# Designing a minibinder against HPr

The target, the phosphocarrier protein HPr from Bacillota: MQQFFYTVKDENGLHARPAGLLTQCAKACSSDIRIVKGEKSADAKRLFSVMALGVAVRDEIAFQIEGPDEEADCAKLKSFCEENF

The starting binder, 94 residues long: SRLSADFFRQEGGPDPNGSRALRAFRRRYPDVDESEFELLERLWLRLLPLFSDDELRRAAVPMGRAAAEALREGADEETIFERVRAAARRRLGR

Predicted structure:
């Protein structure tokens, strides 16, 4: 399992637009990807589940990536977050 | 009850990422199954470039109603998309 933390920079948090971009990136990954905020978690490949987390600007979330390609997928997700949120 | 409290918050309260609107939709239309919900996720991704974030928040309820009604009628994906987009335009005066 790979894990990293990310603090959201988007003024409107992880709303439909950035969540949609994240979901598309996650769907391209072979790994299982979960996003964790406090006690809640969501499958990163499911747009409405990601939106339901209620991630606001400056919230810290954790990505948990598990699979045969988890190291490569983790690197892709880190770069994607920095470029888009 | 908690349902009543949650229901009354959506007019004036913050919902920056749409999580309350999604919960309200699931309560209002509990018979939308998982495959239909996945279809709605695809349509939402197609709608994002057509509207601003504020417009999507303002039109979410009529968009959800149009989606649920079109699903119940057995409409295909493109017809559902067109009806949801039209509902948004009507709400926004566009």
């Amino acid at each position: 399992m790979q894990q990293f933390f990310y603090t959201v920079k988007d003024e409107n948090g992880l709303h439909a637009r950035p969540a949609g971009l994240l979901t598309q990136c996650a769907k391209a990954c072979s790994s299982d990807i979960r996003i964790v905020k406090g006690e809640k978690s969501a499958d990163a490949k499911r747009l409405f589940s990601v939106m339901a987390l209620g991630v606001a600007v400056r919230d810290e979330i954790a990505f948990q990536i598990e699979g045969p390609d988890e190291e490569a997928d983790c690197a892709k997700l880190k770069s994607f977050c920095e470029e888009n949120f | 009850s908690r349902l009543s409290a949650d229901f009354f918050r959506q007019e004036g309260g913050p919902d920056p990422n749409g999580s309350r609107a999604l919960r309200a939709f699931r309560r209002r239309y509990p018979d939308v199954d998982e495959s239909e919900f996945e279809l709605l996720e695809r349509l939402w991704l197609r709608l994002l470039p057509l509207f601003s974030d504020d417009e999507l928040r303002r039109a979410a309820v009529p968009m959800g109603r149009a989606a649920a009604e079109a699903l119940r009628e057995g409409a295909d994906e493109e017809t559902i998309f067109e009806r949801v987009r039209a509902a948004a335009r009507r709400r926004l005066g566009r």

The site centres on HPr's helical residues Ala16, Arg17, Gly20, Leu47, Phe48 and Ala52, with His15 and Arg46 in adjoining loops. The binder meets it mainly with its third helix, flanked by the second and fourth. The structures, and the effects of every sequence change, are computed rather than measured. Each variant is built on and compared with the incumbent, the best design so far, which is initially the starting binder.

## The glutamates facing HPr's Arg46

Would E34R/E38R/E41S strengthen the binder's grip? No, the predicted grip is far weaker. All three binder glutamates form salt bridges with HPr's Arg46, and the variant has no reliable docked position. Replacing three negative charges with two positive ones and a serine probably turns attraction into repulsion, though no single change can be blamed.

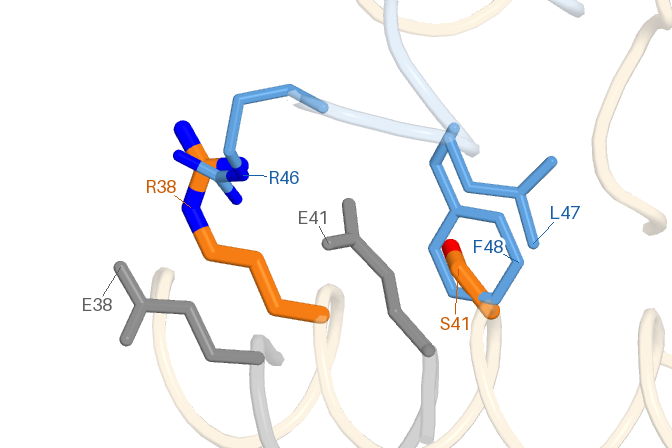
E41S and E38R, laid onto the earlier pose near HPr's Arg46, Leu47 and Phe48, with old side chains gray, new ones orange and target residues blue. The close-ups each come from a single predicted structure, whose polar contacts are dashed; the discussion ignores those that don't recur across predictions.

Is E41I a gain or a loss for binding? A large predicted loss. Besides its salt bridge, the binder's Glu41 packs against HPr's Arg46, Leu47 and Phe48 and hydrogen-bonds to the Phe48 backbone. Isoleucine offers bulk but neither polar interaction, which may be why no convincing complex forms.

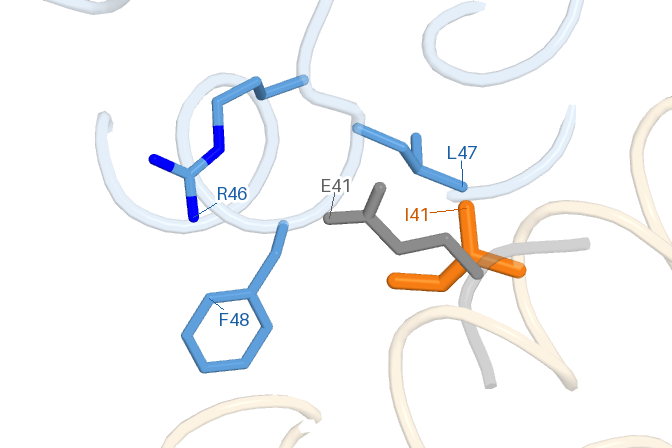
E41I beside HPr's Arg46, Leu47 and Phe48.

Would one expect E41A to bind less well than the incumbent? Yes, much weaker binding is expected, and the docking is again uncertain. Alanine is small and suits a helix, so crowding is an unlikely explanation. The missing carboxylate is the better suspect.

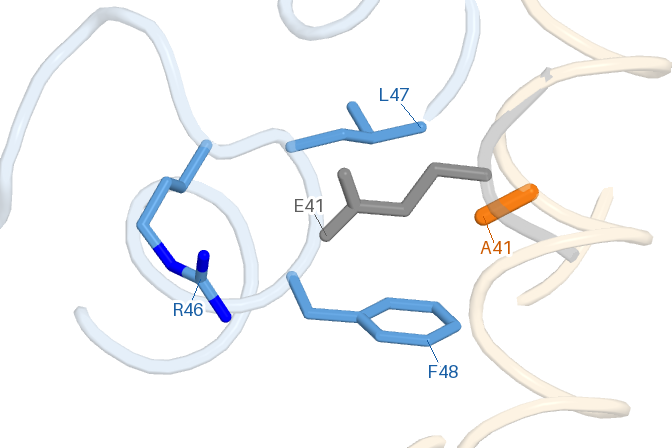
E41A beside HPr's Arg46, Leu47 and Phe48.

## Around HPr's Phe48, Ala16 and Ala52

Does L22E reduce affinity? Yes, predicted affinity falls. The binder's Leu22, in the second helix, rests against HPr's Phe48, while the glutamate variant has no dependable placement. Burying a charge beside an aromatic ring probably costs favorable contact with water and returns little.

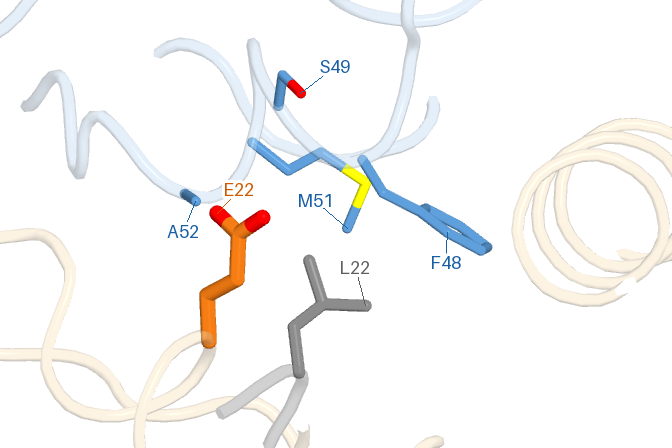
L22E, laid onto the earlier pose near HPr's Phe48, Met51 and Ala52.

How would you rate L22Q/L40D/E41D? Very harmful, by prediction, with no clear binding arrangement. Two binder leucines that touch HPr's Phe48 become polar, and aspartate keeps the charge of the binder's Glu41 with one carbon less reach. Either lost packing or lost reach could matter; this variant cannot separate them.

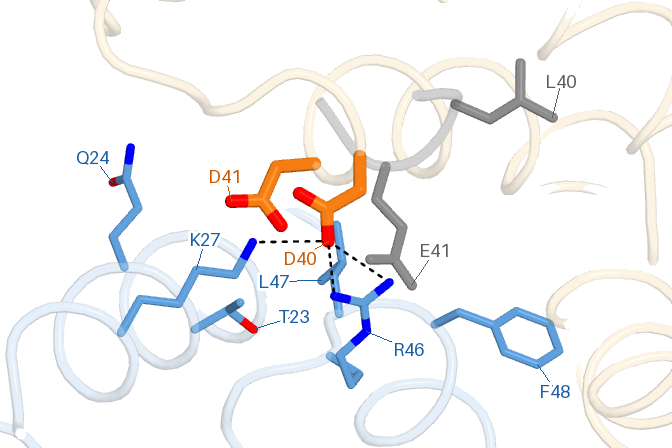
E41D and L40D, with HPr's Arg46, Leu47 and Phe48 among the residues drawn.

True or false: L48A makes a weaker binder? True, it is predicted to be far weaker and no longer docks reliably. The binder's Leu48 packs against HPr's Ala16 and Arg17, and its backbone hydrogen-bonds to that arginine. Alanine retains the backbone group, so the loss probably comes from the missing hydrophobic bulk.

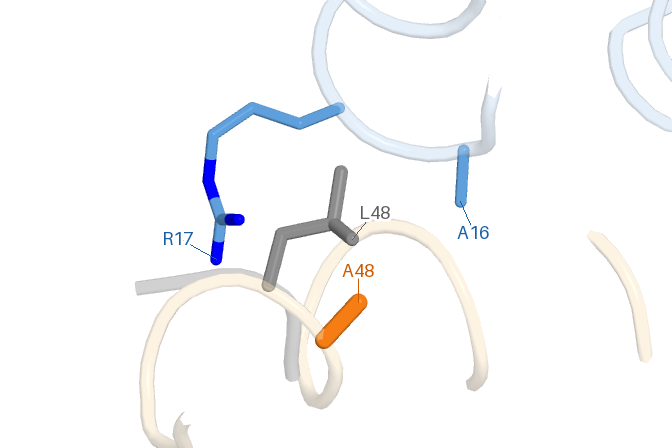
L48A, laid onto the earlier pose near HPr's Ala16 and Arg17.

Would S19A strengthen the grip? Yes, it strengthens predicted binding, and the variant becomes the incumbent. Binder position 19, in the second helix, touches HPr's Ala52 before and after. Alanine plausibly matches that nonpolar neighbour better than serine does, and it also favors a helix.

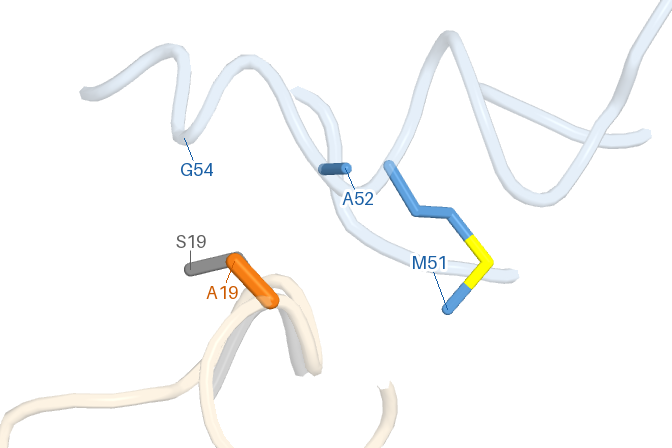
S19A beside HPr's Met51, Ala52 and Gly54.

## Along the third helix and its neighbours

Is E38K/L45F a gain or a loss? A large predicted loss, without a trustworthy complex. The binder's Glu38 pairs with HPr's Arg46, which lysine would repel. The binder's Leu45 fits against HPr's Gly20, Gln24 and Leu47, where a rigid ring may be too bulky. Either change could be responsible.

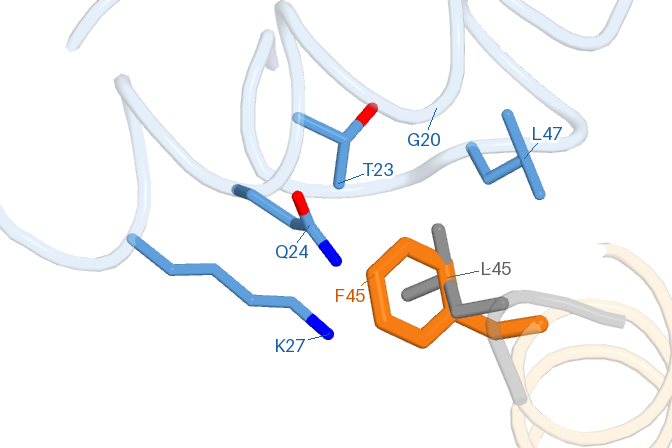
L45F near HPr's Gly20, Gln24 and Leu47.

Would one expect F37M to bind less well than the incumbent? No, better binding is expected, and Met37 is carried forward. Both the old and new binder side chains pack against HPr's Phe48, so the contacts do not explain the gain. Flexible methionine may simply settle around the ring more comfortably.

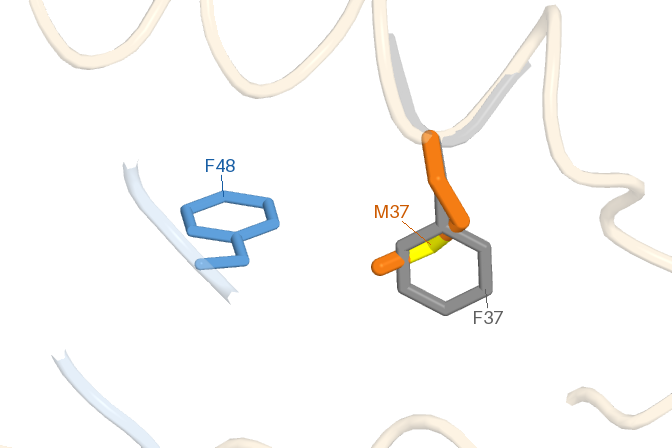
F37M beside HPr's Phe48.

Does R2L/L22V reduce affinity? No, predicted affinity stays about level, and the incumbent stands. Binder position 2 makes no lasting contact either way, while valine preserves Leu22's packing against HPr's Phe48 and Met51. The binder's Arg23 gains a hydrogen bond to HPr's Ala52 backbone, but it and the binder's Arg26 come near like charges, HPr's Lys40 and Arg46 respectively. A smaller nonpolar residue seems tolerable at position 22.

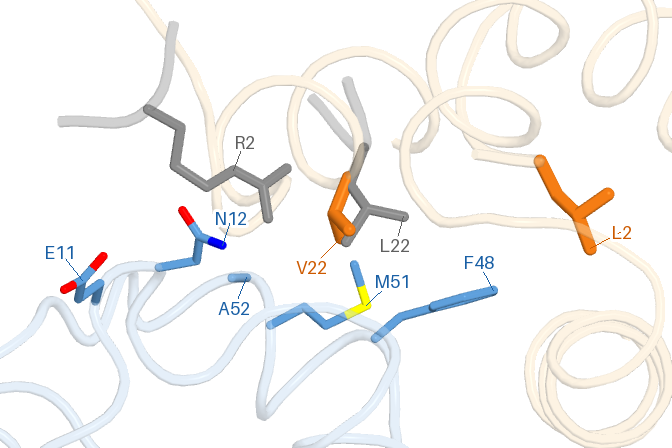
L22V and R2L, with HPr's Phe48, Met51 and Ala52 among the residues drawn.

How would you rate E41K? Very harmful, by prediction, and the binder's placement becomes uncertain. Lysine puts a positive charge where the binder's glutamate paired with HPr's Arg46, and cannot accept a hydrogen bond from HPr's Phe48 backbone. Like isoleucine and alanine, it lacks the carboxylate this spot appears to need.

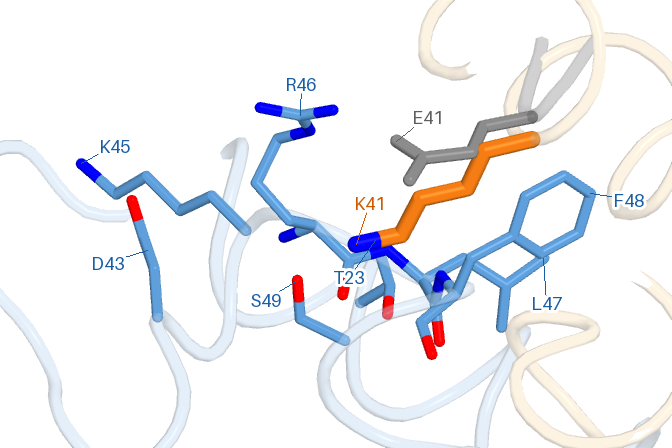
E41K, laid onto the earlier pose near HPr's Arg46, Leu47 and Phe48.

## From HPr's Arg17 across to Met51

True or false: W44Y/L45E/L48G makes a weaker binder? True, predicted binding is weaker. The binder's Tyr44 keeps tryptophan's contacts with HPr's Ala16, Leu47 and Phe48 and adds Met51. Its Glu45 gains a salt bridge to HPr's Lys27 and still touches Leu47, but leaves Gly20 and Gln24.

The binder's Gly48 makes no stable contact. HPr's Arg17 also loses its hydrogen bond to the binder's Phe51 backbone and its packing and salt bridge with the binder's Asp53, which now bonds to the arginine's backbone. Those losses plausibly outweigh the additions, consistent with L48A.

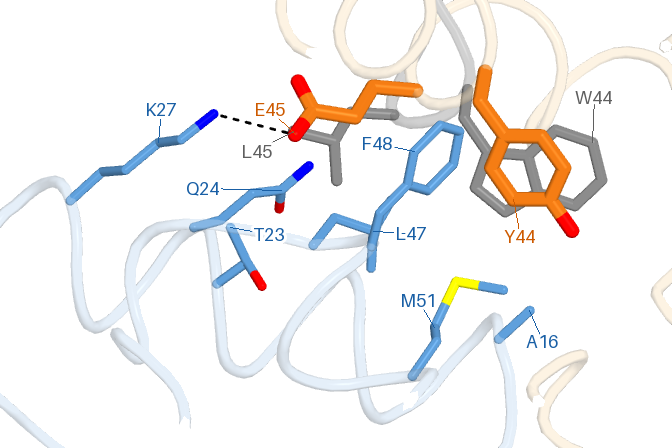
W44Y and L45E near HPr's Ala16, Lys27, Leu47, Phe48 and Met51.

Would L40M/D53L strengthen the grip? No, the predicted grip is much weaker. The binder's Met40 still touches HPr's Phe48, though the binder's Trp44 stops doing so. In the fourth helix, Leu53 keeps aspartate's packing against HPr's Arg17 but gives up the salt bridge and a hydrogen bond to HPr's His15. These polar losses are a likely cause, although D53L is not tested alone.

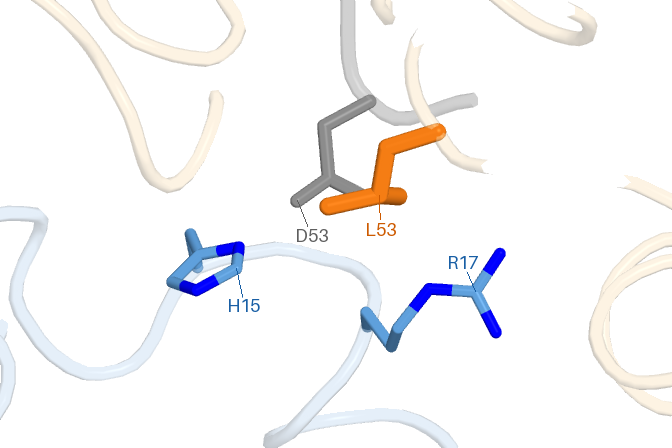
D53L beside HPr's His15 and Arg17.

Is E38R/E41M/L48M a gain or a loss? A large predicted loss, with no credible docking. The binder's Glu38 only grazes HPr's Arg46 in this incumbent, but arginine would bring a like charge close. Met48 reshapes the binder's contact with HPr's Ala16 and Arg17, and Met41 removes the carboxylate. Given the single changes at position 41, that removal could be enough.

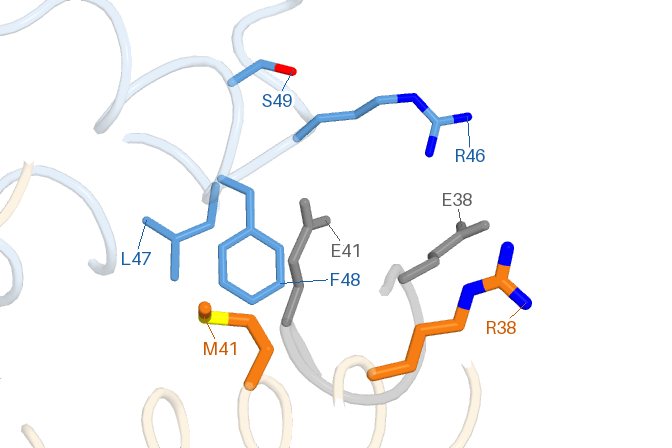
E41M and E38R near HPr's Arg46, Leu47 and Phe48.

Would one expect W44Y/G64L/V84M to bind less well than the incumbent? No, better binding is expected, and all three changes are carried forward. The binder's Tyr44 keeps HPr's Leu47 and Phe48 and trades Ala16 for Met51. Leu64, in the fourth helix, reaches HPr's Phe48 where glycine made no regular contact, and the binder's Asp53 now packs against HPr's His15. Position 84, in the fifth helix, stays out of the interface. Fuller hydrophobic packing may explain the gain, but the credit cannot be divided.

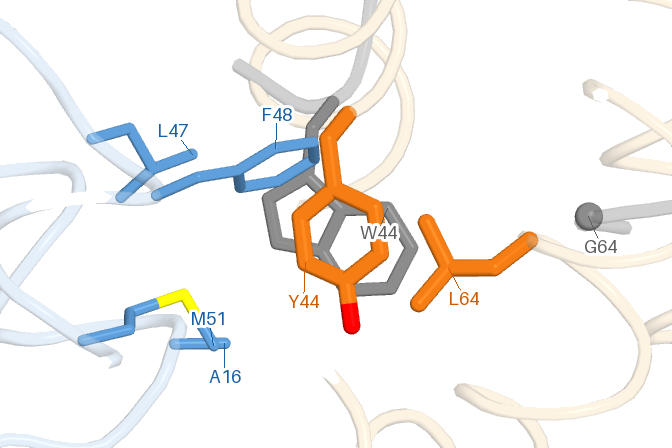
W44Y and G64L near HPr's Ala16, Leu47, Phe48 and Met51.

Does L3P/A60L reduce affinity? No, predicted affinity rises, and this variant becomes the incumbent. Binder position 3, in the first helix, has no lasting target contact before or after. Leu60, in the fourth helix, just brushes HPr's Met51, which alanine did not, while the binder's Leu40 loses its contact with HPr's Phe48. These small shifts do not explain the improvement.

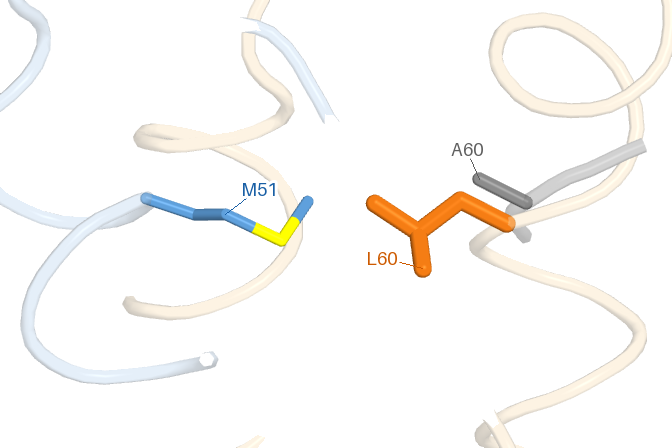
A60L beside HPr's Met51.

## What HPr wants from a binder

The best design carries L3P/S19A/F37M/W44Y/A60L/G64L/V84M. It has a confidently modelled interface and is predicted to bind far better than the starting binder.

Its sequence: SRPSADFFRQEGGPDPNGARALRAFRRRYPDVDESEMELLERLYLRLLPLFSDDELRRALVPMLRAAAEALREGADEETIFERMRAAARRRLGR

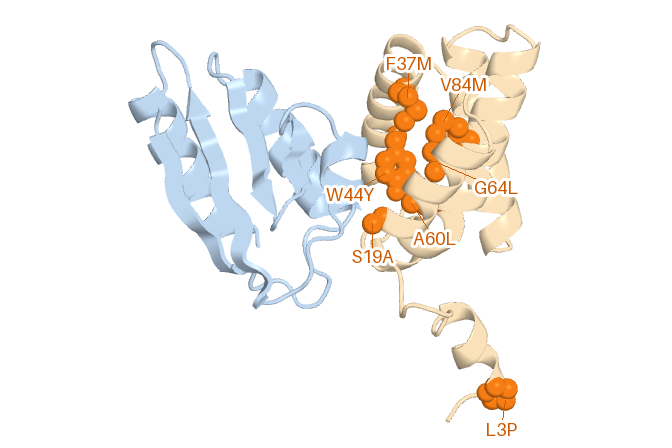
The final complex, with HPr pale blue, the binder pale orange and side chains that differ from the start as orange spheres.

The predictions favor acidic side chains opposite HPr's arginines. Glutamate at binder position 41 has the strongest support: it pairs with HPr's Arg46 and bonds to the Phe48 backbone, and every variant replacing it fares far worse. The binder's Glu34 and Glu38 also pair with Arg46, and its Asp53 with HPr's Arg17, though these are only changed alongside other positions.

Between those charges, the predictions favor close nonpolar packing. The binder's Met37, Tyr44, Leu64 and Leu22 surround HPr's Phe48, with valine apparently acceptable at position 22. Small Ala19 suits HPr's Ala52, while the binder's Leu45 covers HPr's Gly20 and Leu47, and its Leu48 covers HPr's Ala16.

They argue against positive charge facing HPr's Arg46, an acid at binder position 22, shrinking the binder's Leu48 and, less certainly, giving up the salt bridge to HPr's Arg17.